# A nanobody against a DUF922 domain-containing protein: predict each mutation's effect

The target is a DUF922 domain-containing protein from Flavobacteriaceae.

Target sequence: MLKFGFGLVILLLLSFQQSLQGYDTITWSAEKRLSWKDFKGKIPPNNRAAATTASGITYRFSTSGTKDNIEVDFKIDTYFYPTKSWYQPELCDEVILSHEQLHFDISELYARKLRKRLGEATFTHGNVKAKVRSIYRKINIELNDFQNKYDDETNFSRDREQQLIWNEEIAKALLK

Starting template, a nanobody numbered sequentially along its chain: EVQLVESGGGLVQAGGSLRLSCVASGITGVRLYMAWYRQPPGNERDWVATINPRKIKYADSVKGRFTVSRDNAKNTLYLQMNSLEPEDTATYYCWDELLDIWGQGTLVTVSS

A model of the two together, with the target as the first chain:
Amino acid sequence: MLKFGFGLVILLLLSFQQSLQGYDTITWSAEKRLSWKDFKGKIPPNNRAAATTASGITYRFSTSGTKDNIEVDFKIDTYFYPTKSWYQPELCDEVILSHEQLHFDISELYARKLRKRLGEATFTHGNVKAKVRSIYRKINIELNDFQNKYDDETNFSRDREQQLIWNEEIAKALLK
Amino acid sequence: EVQLVESGGGLVQAGGSLRLSCVASGITGVRLYMAWYRQPPGNERDWVATINPRKIKYADSVKGRFTVSRDNAKNTLYLQMNSLEPEDTATYYCWDELLDIWGQGTLVTVSS
């Protein structure tokens, strides 16, 4: 089975997030879409995939207020990593690019889920760091599972009808 | 705002049937991953079924008795429940995985 358009979903724990700090990044934007020029990584030897997207969610937080009324401020960003993303030019076209763009778009939708769940959570003095980490880990597990469903359903962009359905549905979700 | 509203619950005798509906508002079209869950009284929420563009999956406890379908023109997800058993008594919820939105639920009570 040939695999195209692997999304490198950062399901991994905070340690993987830390290992990607310092790399060049592109922040997700509704206006600025990826182009193949953004895929700058080396193609691994003996690789059958046409392209791979490395993207993920990062967070930072700060706390304020009293022990009885803790306020937590979150900054959640969705990044694409050019030097960890690669493509084989002779195998790629516009449909495959849209497939890779959707890996990035799906990461952004899961960043929005993370923001929602963090906004719904109750924090107490002393539990903020642990609770935030737990919610983040669960979101990344769900993101990885959903990215795998996406690749399975589209057969890694090879099912063009399914790819178009996914493109449309993700675009609608992003408008919300 | 996007909302999901379940309906069709009620009281039914064992062996009977019910059809639940989940109507989405604030968004239209095919929903990639939708699911039915249920929460029996005093218990946690249990997965019932998932529908995606290619396939439908069911929990073992409902296979052969429950059927999921959708009507994209009506923006509605359905759960047809046949051969109901008292153990099917629960509040039934629909869920949109991508948006992480739950409905308010509809109660199904199956009497013996």

The structures and the binding changes described here are all computed by models that predict and score interfaces; none has been measured.

## 1. L98I

Leu98 sits in CDR3 of the binder. What happens when it becomes isoleucine, a side chain of the same size and greasiness?

L98I is predicted to impair binding, so the template stays as it was. Leu98 packs against the target's Leu109, Phe146, Ile170 and Ala173. Ile98 keeps only Phe146 from that set and adds Trp166 and Glu169. Contacts from the binder's Val2, Gly26 and Ile27 to the target's Lys176 also disappear. Since size and polarity hardly change, the likeliest reason is that the differently branched side chain fills this nonpolar site less well.

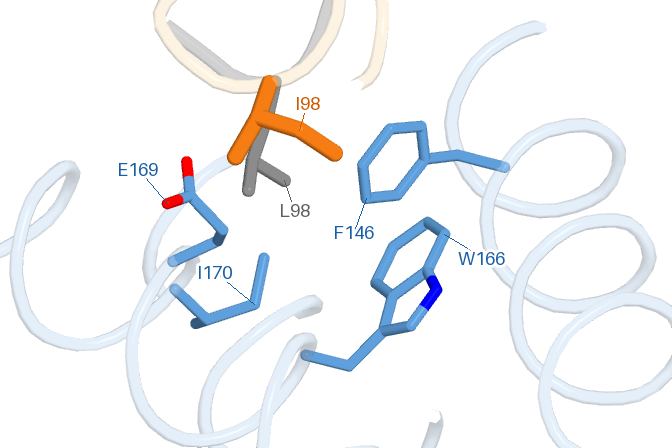
Close-up of L98I, with the old binder laid onto the new pose: old side chain gray, new one orange, and the target's Phe146, Trp166, Glu169 and Ile170 blue. Throughout, dashed lines are the polar contacts of just the one model drawn; the discussion ignores those that don't recur across predictions.

## 2. N52L/R54K

Two CDR2 residues change together: Asn52 becomes leucine and Arg54 becomes lysine. Does the pair help or hurt?

Computed binding goes up, and the double mutant becomes the new template. Asn52 makes a hydrogen bond to the target's Glu153, whereas Leu52 packs on Lys149, Glu153 and Trp166. Lys54 keeps most of what Arg54 does, including the salt bridge with the target's Asp159, but loses the one with Glu153. A plausible reason is the extra nonpolar contact around Trp166, though the pair alone cannot divide the credit.

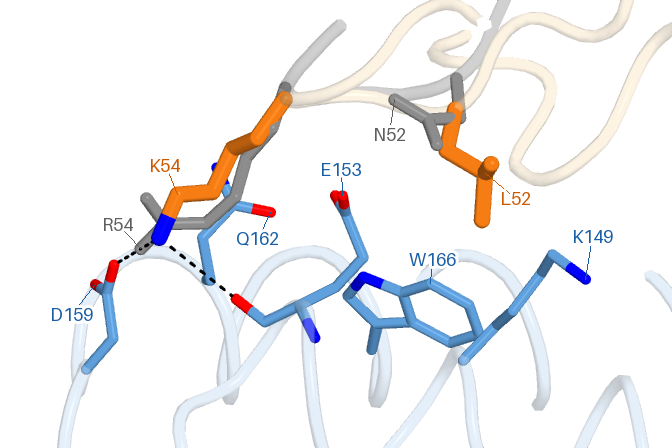
Close-up of N52L/R54K with the target's Lys149, Glu153, Asp159, Gln162 and Trp166.

## 3. V30P

Val30 lies in CDR1. Can proline take its place?

The mutation is predicted to be neutral, and the template is kept. Val30 packs on the target's Ile165 and Glu169 and makes a backbone hydrogen bond to Glu169. Pro30 still packs on Glu169 but loses the other two contacts. Proline has no backbone N–H to donate, which may limit its hydrogen bonding, yet the computed cost is negligible. This suggests that those contacts contribute little.

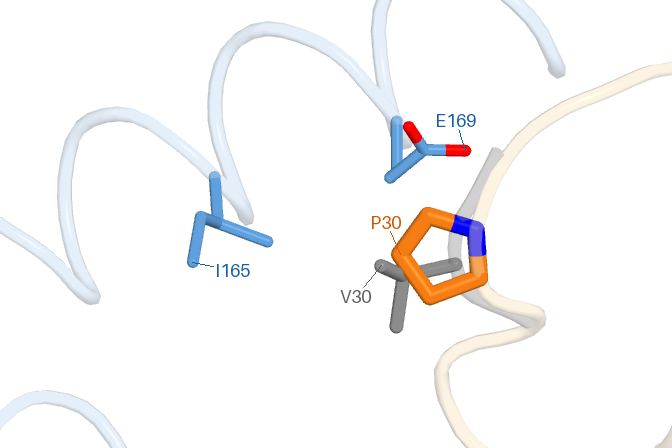
Close-up of V30P with the target's Ile165 and Glu169.

## 4. G29S/K54E

Here Gly29 in CDR1 becomes serine while Lys54 in CDR2 becomes glutamate. How does the template take the double mutation?

Badly: the pair is predicted to be strongly deleterious, and the template stands. Gly29 makes only slight contact with the target's Glu169 and Lys172. Lys54 does much more, with hydrogen bonds to Glu153, packing on Glu153 and Gln162, and a salt bridge with Asp159. The model finds no reliable placement for the mutant, so its new contacts cannot be read. Putting a negative charge beside the target's Glu153 and Asp159 is a likely cause, but the serine is not ruled out.

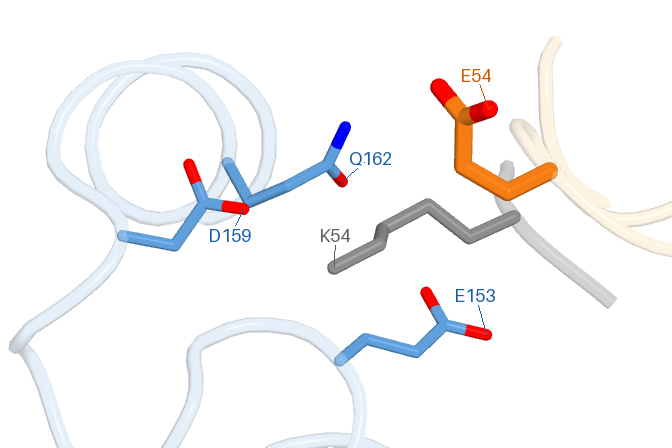
Close-up of K54E with the target's Glu153, Asp159 and Gln162.

## 5. L52D/K54R

Leu52 becomes aspartate and Lys54 becomes arginine, both in CDR2. Where does computed binding go?

It goes down by a large margin, and the template is unchanged. Leu52 packs on the target's Lys149, Glu153 and Trp166, but Asp52 only places its negative charge near that of Glu153. Arg54 largely reproduces the contacts of Lys54, including the salt bridge with Asp159. Like-charge repulsion at position 52 probably accounts for the loss, although this double mutant does not separate the two changes.

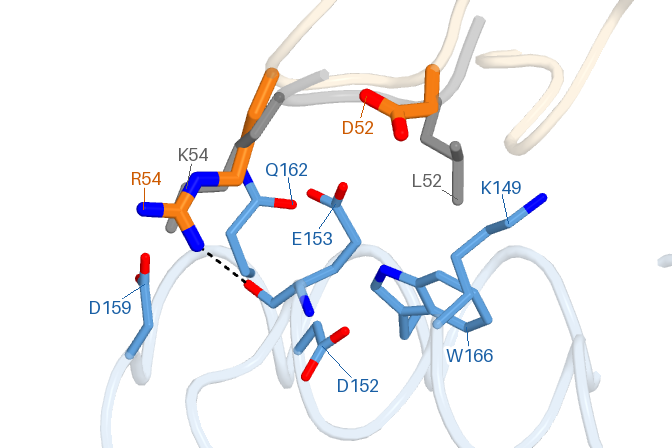
Close-up of L52D/K54R with the target's Lys149, Asp152, Glu153, Asp159, Gln162 and Trp166.

## 6. E97I

Glu97 sits in CDR3. What follows from replacing this charged residue with isoleucine?

E97I is predicted to improve binding and is carried forward into the template. Glu97 has real partners, with a salt bridge to the target's Lys113 and contacts with Tyr110, but it also lies near the like-charged Glu142. Ile97 keeps the backbone hydrogen bond to Lys113 and packs on Phe146 instead. Elsewhere, the binder's Tyr33 gains packing on Trp166 and Glu169, while contacts with Lys176 are lost. The gain may come from trading a mixed charge environment for nonpolar packing.

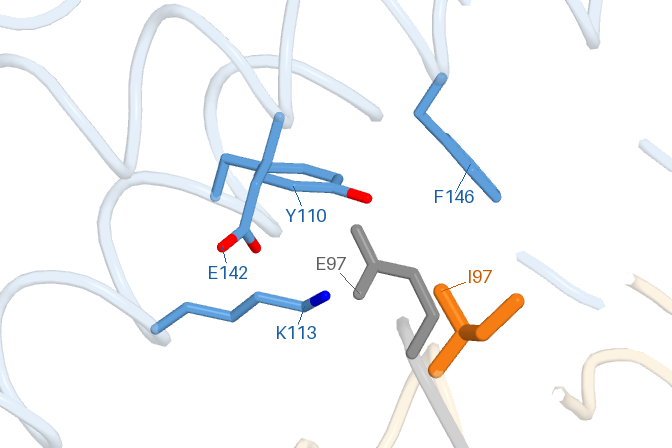
Close-up of E97I with the target's Tyr110, Lys113, Glu142 and Phe146.

## 7. L52T

Leu52, now part of the template's CDR2, becomes threonine. Is a smaller, more polar side chain acceptable?

The mutant is predicted to bind far worse, and the template remains. Leu52 packs on the target's Lys149, Glu153 and Trp166; with Thr52 the model no longer settles on a dependable pose. Threonine offers less nonpolar surface, which plausibly weakens this patch.

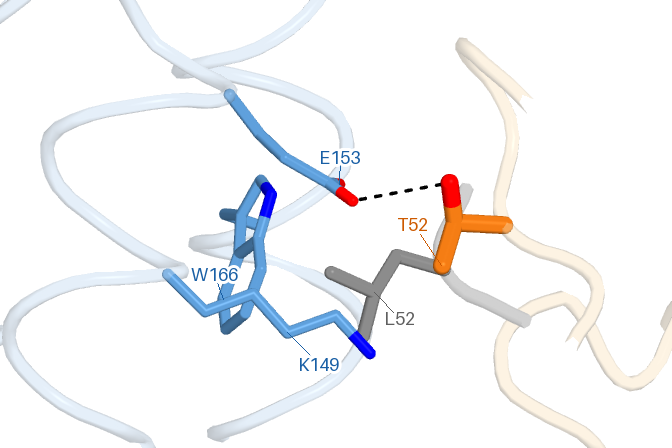
Close-up of L52T with the target's Lys149, Glu153 and Trp166.

## 8. L98M/I101W

Two CDR3 residues change at once: Leu98 to methionine and Ile101 to tryptophan. Do larger or longer nonpolar side chains help?

This double mutation is predicted to impair binding severely, leaving the template in place. Leu98 packs on the target's Phe146 and Ala173, while Ile101 only grazes Lys116. No trustworthy pose emerges for the mutant, so there are no new contacts to compare. Tryptophan's bulk may be hard to fit, but the blame cannot be assigned to either residue.

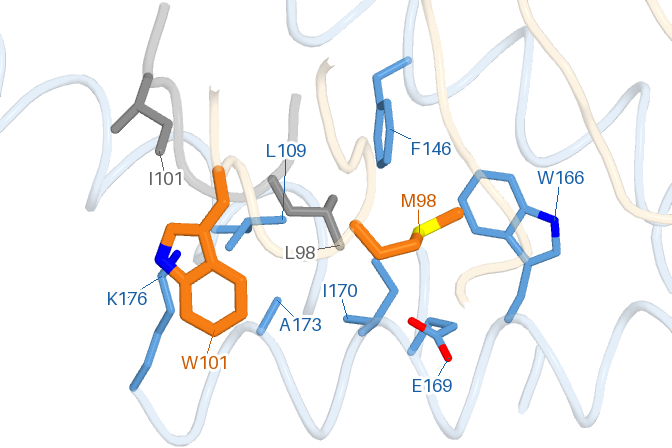
Close-up of L98M/I101W with the target's Leu109, Phe146, Trp166, Glu169, Ile170, Ala173 and Lys176.

## 9. P53D

Pro53 is a CDR2 residue. What does aspartate do in its place?

P53D is predicted to be highly deleterious, and the template is retained. Pro53 packs on the target's Ile165 and Trp166, two largely nonpolar side chains. The mutant has no well-defined predicted pose. A charged side chain is a poor match for such neighbors, which is a reasonable explanation for the drop.

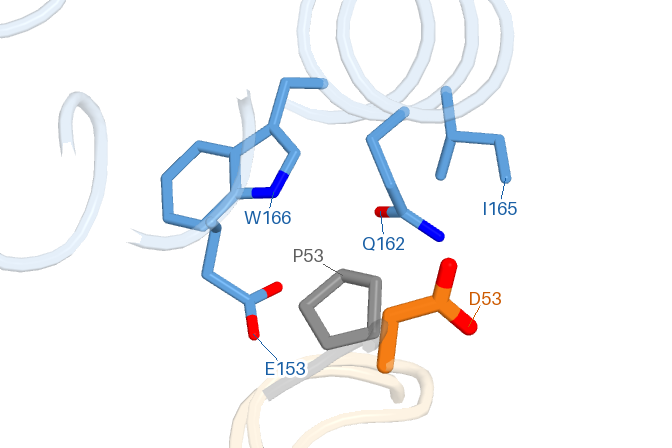
Close-up of P53D, with the variant laid onto the earlier design's pose, and the target's Glu153, Gln162, Ile165 and Trp166.

## 10. L98A

Leu98 in CDR3 is now cut back to alanine. How much does its bulk matter?

A great deal, it seems: computed binding goes down sharply, and the template does not change. Leu98 packs on the target's Phe146 and Ala173, and with Ala98 the predicted interface loses its definition. Alanine stays nonpolar but is much smaller, so the missing bulk is the probable reason.

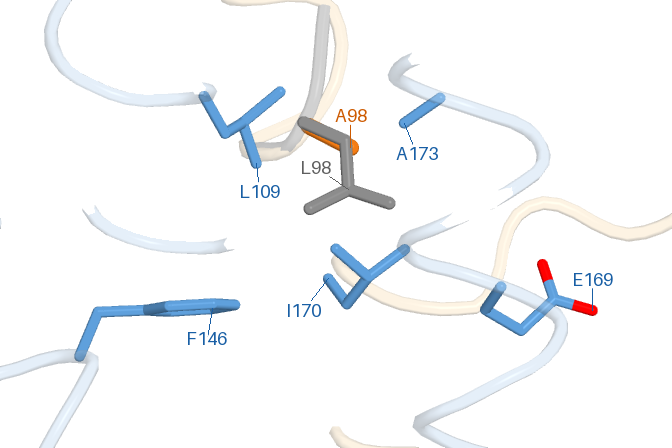
Close-up of L98A, with the variant laid onto the earlier design's pose, and the target's Leu109, Phe146, Glu169, Ile170 and Ala173.

## 11. L52G

Leu52 in CDR2 becomes glycine, which removes the side chain altogether. What is the effect?

The mutation is predicted to impair binding, plainly though not drastically, so the template holds. Leu52's packing on the target's Lys149, Glu153 and Trp166 vanishes, and Gly52 makes no steady contact. The binder's Thr28 and Val30 pick up contacts with Lys172 and Glu169, but Tyr33, Thr50 and Pro53 each lose one. The absent nonpolar side chain is the simplest reason. The contacts do not explain why glycine is predicted to be less harmful than threonine.

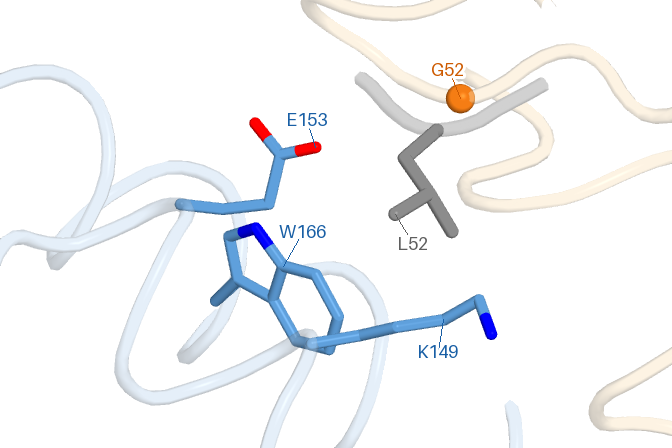
Close-up of L52G with the target's Lys149, Glu153 and Trp166.

## 12. L32I

Leu32 belongs to CDR1. Does switching it to isoleucine matter?

L32I is predicted to make essentially no difference, and the template is kept. Leu32 packs on the target's Glu169, and Ile32 packs on both Trp166 and Glu169. The whole pose shifts, however: Thr28 and Val30 gain contacts while Tyr33 and Thr50 lose some. Similar size and polarity may explain the tolerance, with gains and losses roughly offsetting each other.

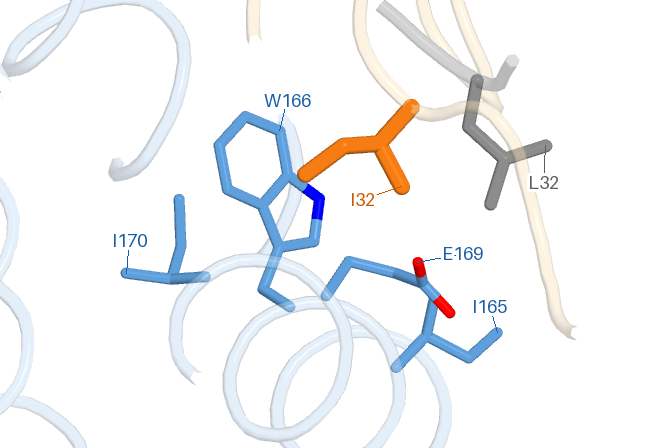
Close-up of L32I with the target's Ile165, Trp166, Glu169 and Ile170.

## 13. Y33V

Tyr33, also in CDR1, becomes valine. Can a small nonpolar residue stand in for the aromatic ring?

Computed binding falls by a large amount, and the template stays. Tyr33 packs on the target's Phe146, Trp166 and Glu169; Val33 retains only Phe146. The binder's Pro53 also loses its packing on Ile165 and Trp166, and Thr50 loses Lys149. New contacts from Leu32 and Lys54 do not compensate. The loss of a large aromatic surface is the likely cause.

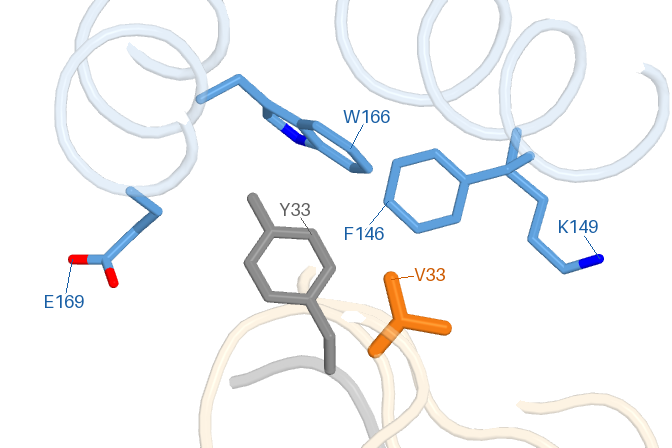
Close-up of Y33V with the target's Phe146, Lys149, Trp166 and Glu169.

## 14. T50R

Thr50 sits in CDR2. What if it becomes a long, positively charged arginine?

T50R is predicted to be severely deleterious, so the template is not updated. Thr50 packs on the target's Lys149. Arg50 leaves the model without a reliable pose. Bringing a second positive charge toward Lys149, on a much bulkier side chain, plausibly creates the problem.

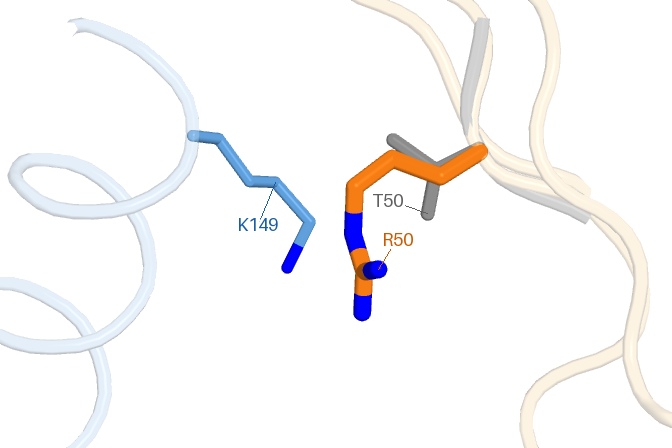
Close-up of T50R, with the variant laid onto the earlier design's pose, and the target's Lys149.

## 15. K57Y

Lys57 in CDR2 becomes tyrosine, giving up a positive charge for an aromatic ring. Is that a good exchange?

The mutation is predicted to be beneficial, and K57Y joins the template. Lys57 forms a salt bridge with the target's Asp152. Tyr57 keeps a link to Asp152 as a hydrogen bond and adds packing on Lys149. Elsewhere, the binder's Glu44 gains a salt bridge with Lys138 and Trp95 packs on Lys113, while Leu98 loses Phe146 and Asp100 loses Arg117. Tyrosine's mix of polar group and broad ring may suit this spot better than charge alone.

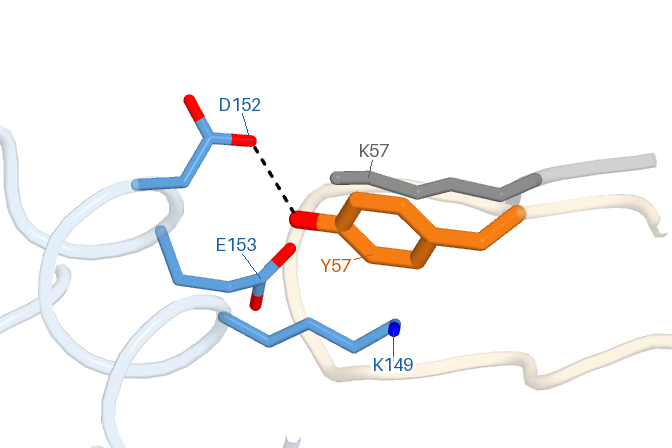
Close-up of K57Y with the target's Lys149, Asp152 and Glu153.

## 16. K54R

Lys54 in CDR2 becomes arginine, this time on its own. Does the choice of positive residue matter?

The change is predicted to be neutral, and the template keeps its lysine. Lys54 has a salt bridge with the target's Asp159. Arg54 gives that up but hydrogen-bonds to the backbone of Asp152 and Glu153, while the packing on Glu153 and Gln162 persists. Both residues carry a positive charge, which probably explains the even result. It also makes L52D the more likely source of the loss in the earlier L52D/K54R mutant.

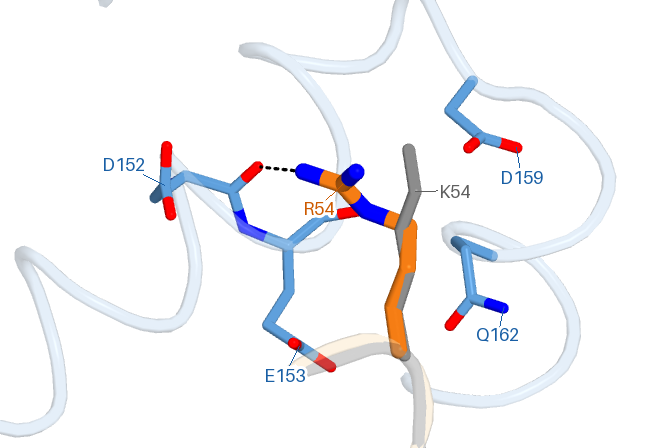
Close-up of K54R with the target's Asp152, Glu153, Asp159 and Gln162.

## 17. D100Y

Asp100 lies in CDR3. What happens when tyrosine replaces this negative residue?

Binding is predicted to suffer heavily, and the template is unchanged. Asp100 forms salt bridges with the target's Lys113 and Lys116, along with a backbone hydrogen bond to Lys116. The tyrosine mutant yields no dependable pose. Losing the negative charge opposite two lysines is the likely reason.

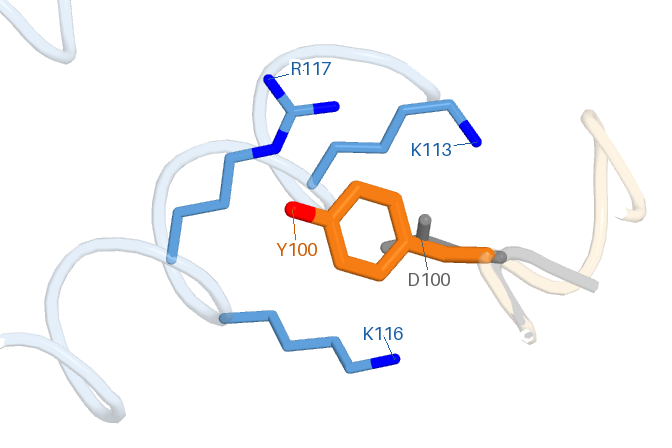
Close-up of D100Y, with the variant laid onto the earlier design's pose, and the target's Lys113, Lys116 and Arg117.

## The best design

The overall best is the template carrying N52L/R54K/E97I/K57Y, which is predicted to bind far better than the starting nanobody.

Final sequence: EVQLVESGGGLVQAGGSLRLSCVASGITGVRLYMAWYRQPPGNERDWVATILPKKIYYADSVKGRFTVSRDNAKNTLYLQMNSLEPEDTATYYCWDILLDIWGQGTLVTVSS

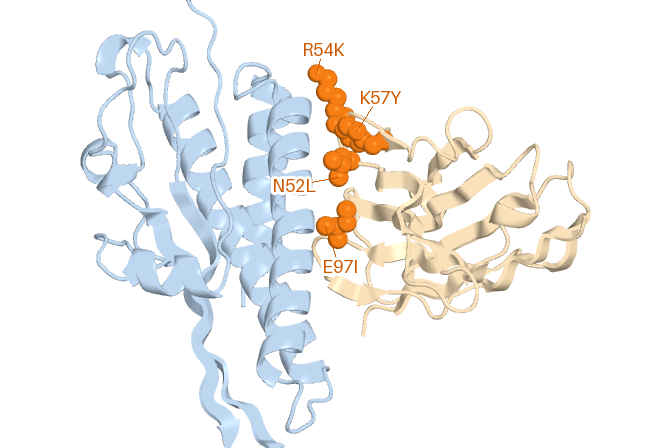
The whole final complex, with the target pale blue, the binder pale orange, and the side chains that differ from the start shown as orange spheres.

## What this target wants from a binder

The predictions favor a nonpolar and aromatic center flanked by well-matched charges. At the center, position 52 calls for leucine, which packs near the target's Trp166; threonine and glycine are both predicted to cost binding, and aspartate probably does too. Position 33 favors tyrosine over valine, and position 53 favors proline over aspartate. Position 98 wants leucine: isoleucine and alanine both fare worse, while methionine was seen only alongside I101W and remains unresolved. Position 97 prefers isoleucine to glutamate, with packing on Phe146.

Around that center, charge and polarity matter. Position 54 accepts lysine or arginine near the target's Glu153 and Asp159; glutamate looks risky, though it was tried only with G29S. Position 100 favors aspartate facing Lys113 and Lys116. Position 57 favors tyrosine, which both packs on Lys149 and hydrogen-bonds to Asp152. Position 50 should avoid arginine beside Lys149.

Positions 30 and 32 appear more forgiving, since V30P and L32I are each predicted to be neutral. Overall, the predictions advise against placing like charges together, trimming the nonpolar side chains at 52 and 98, or giving up the aromatic ring at 33.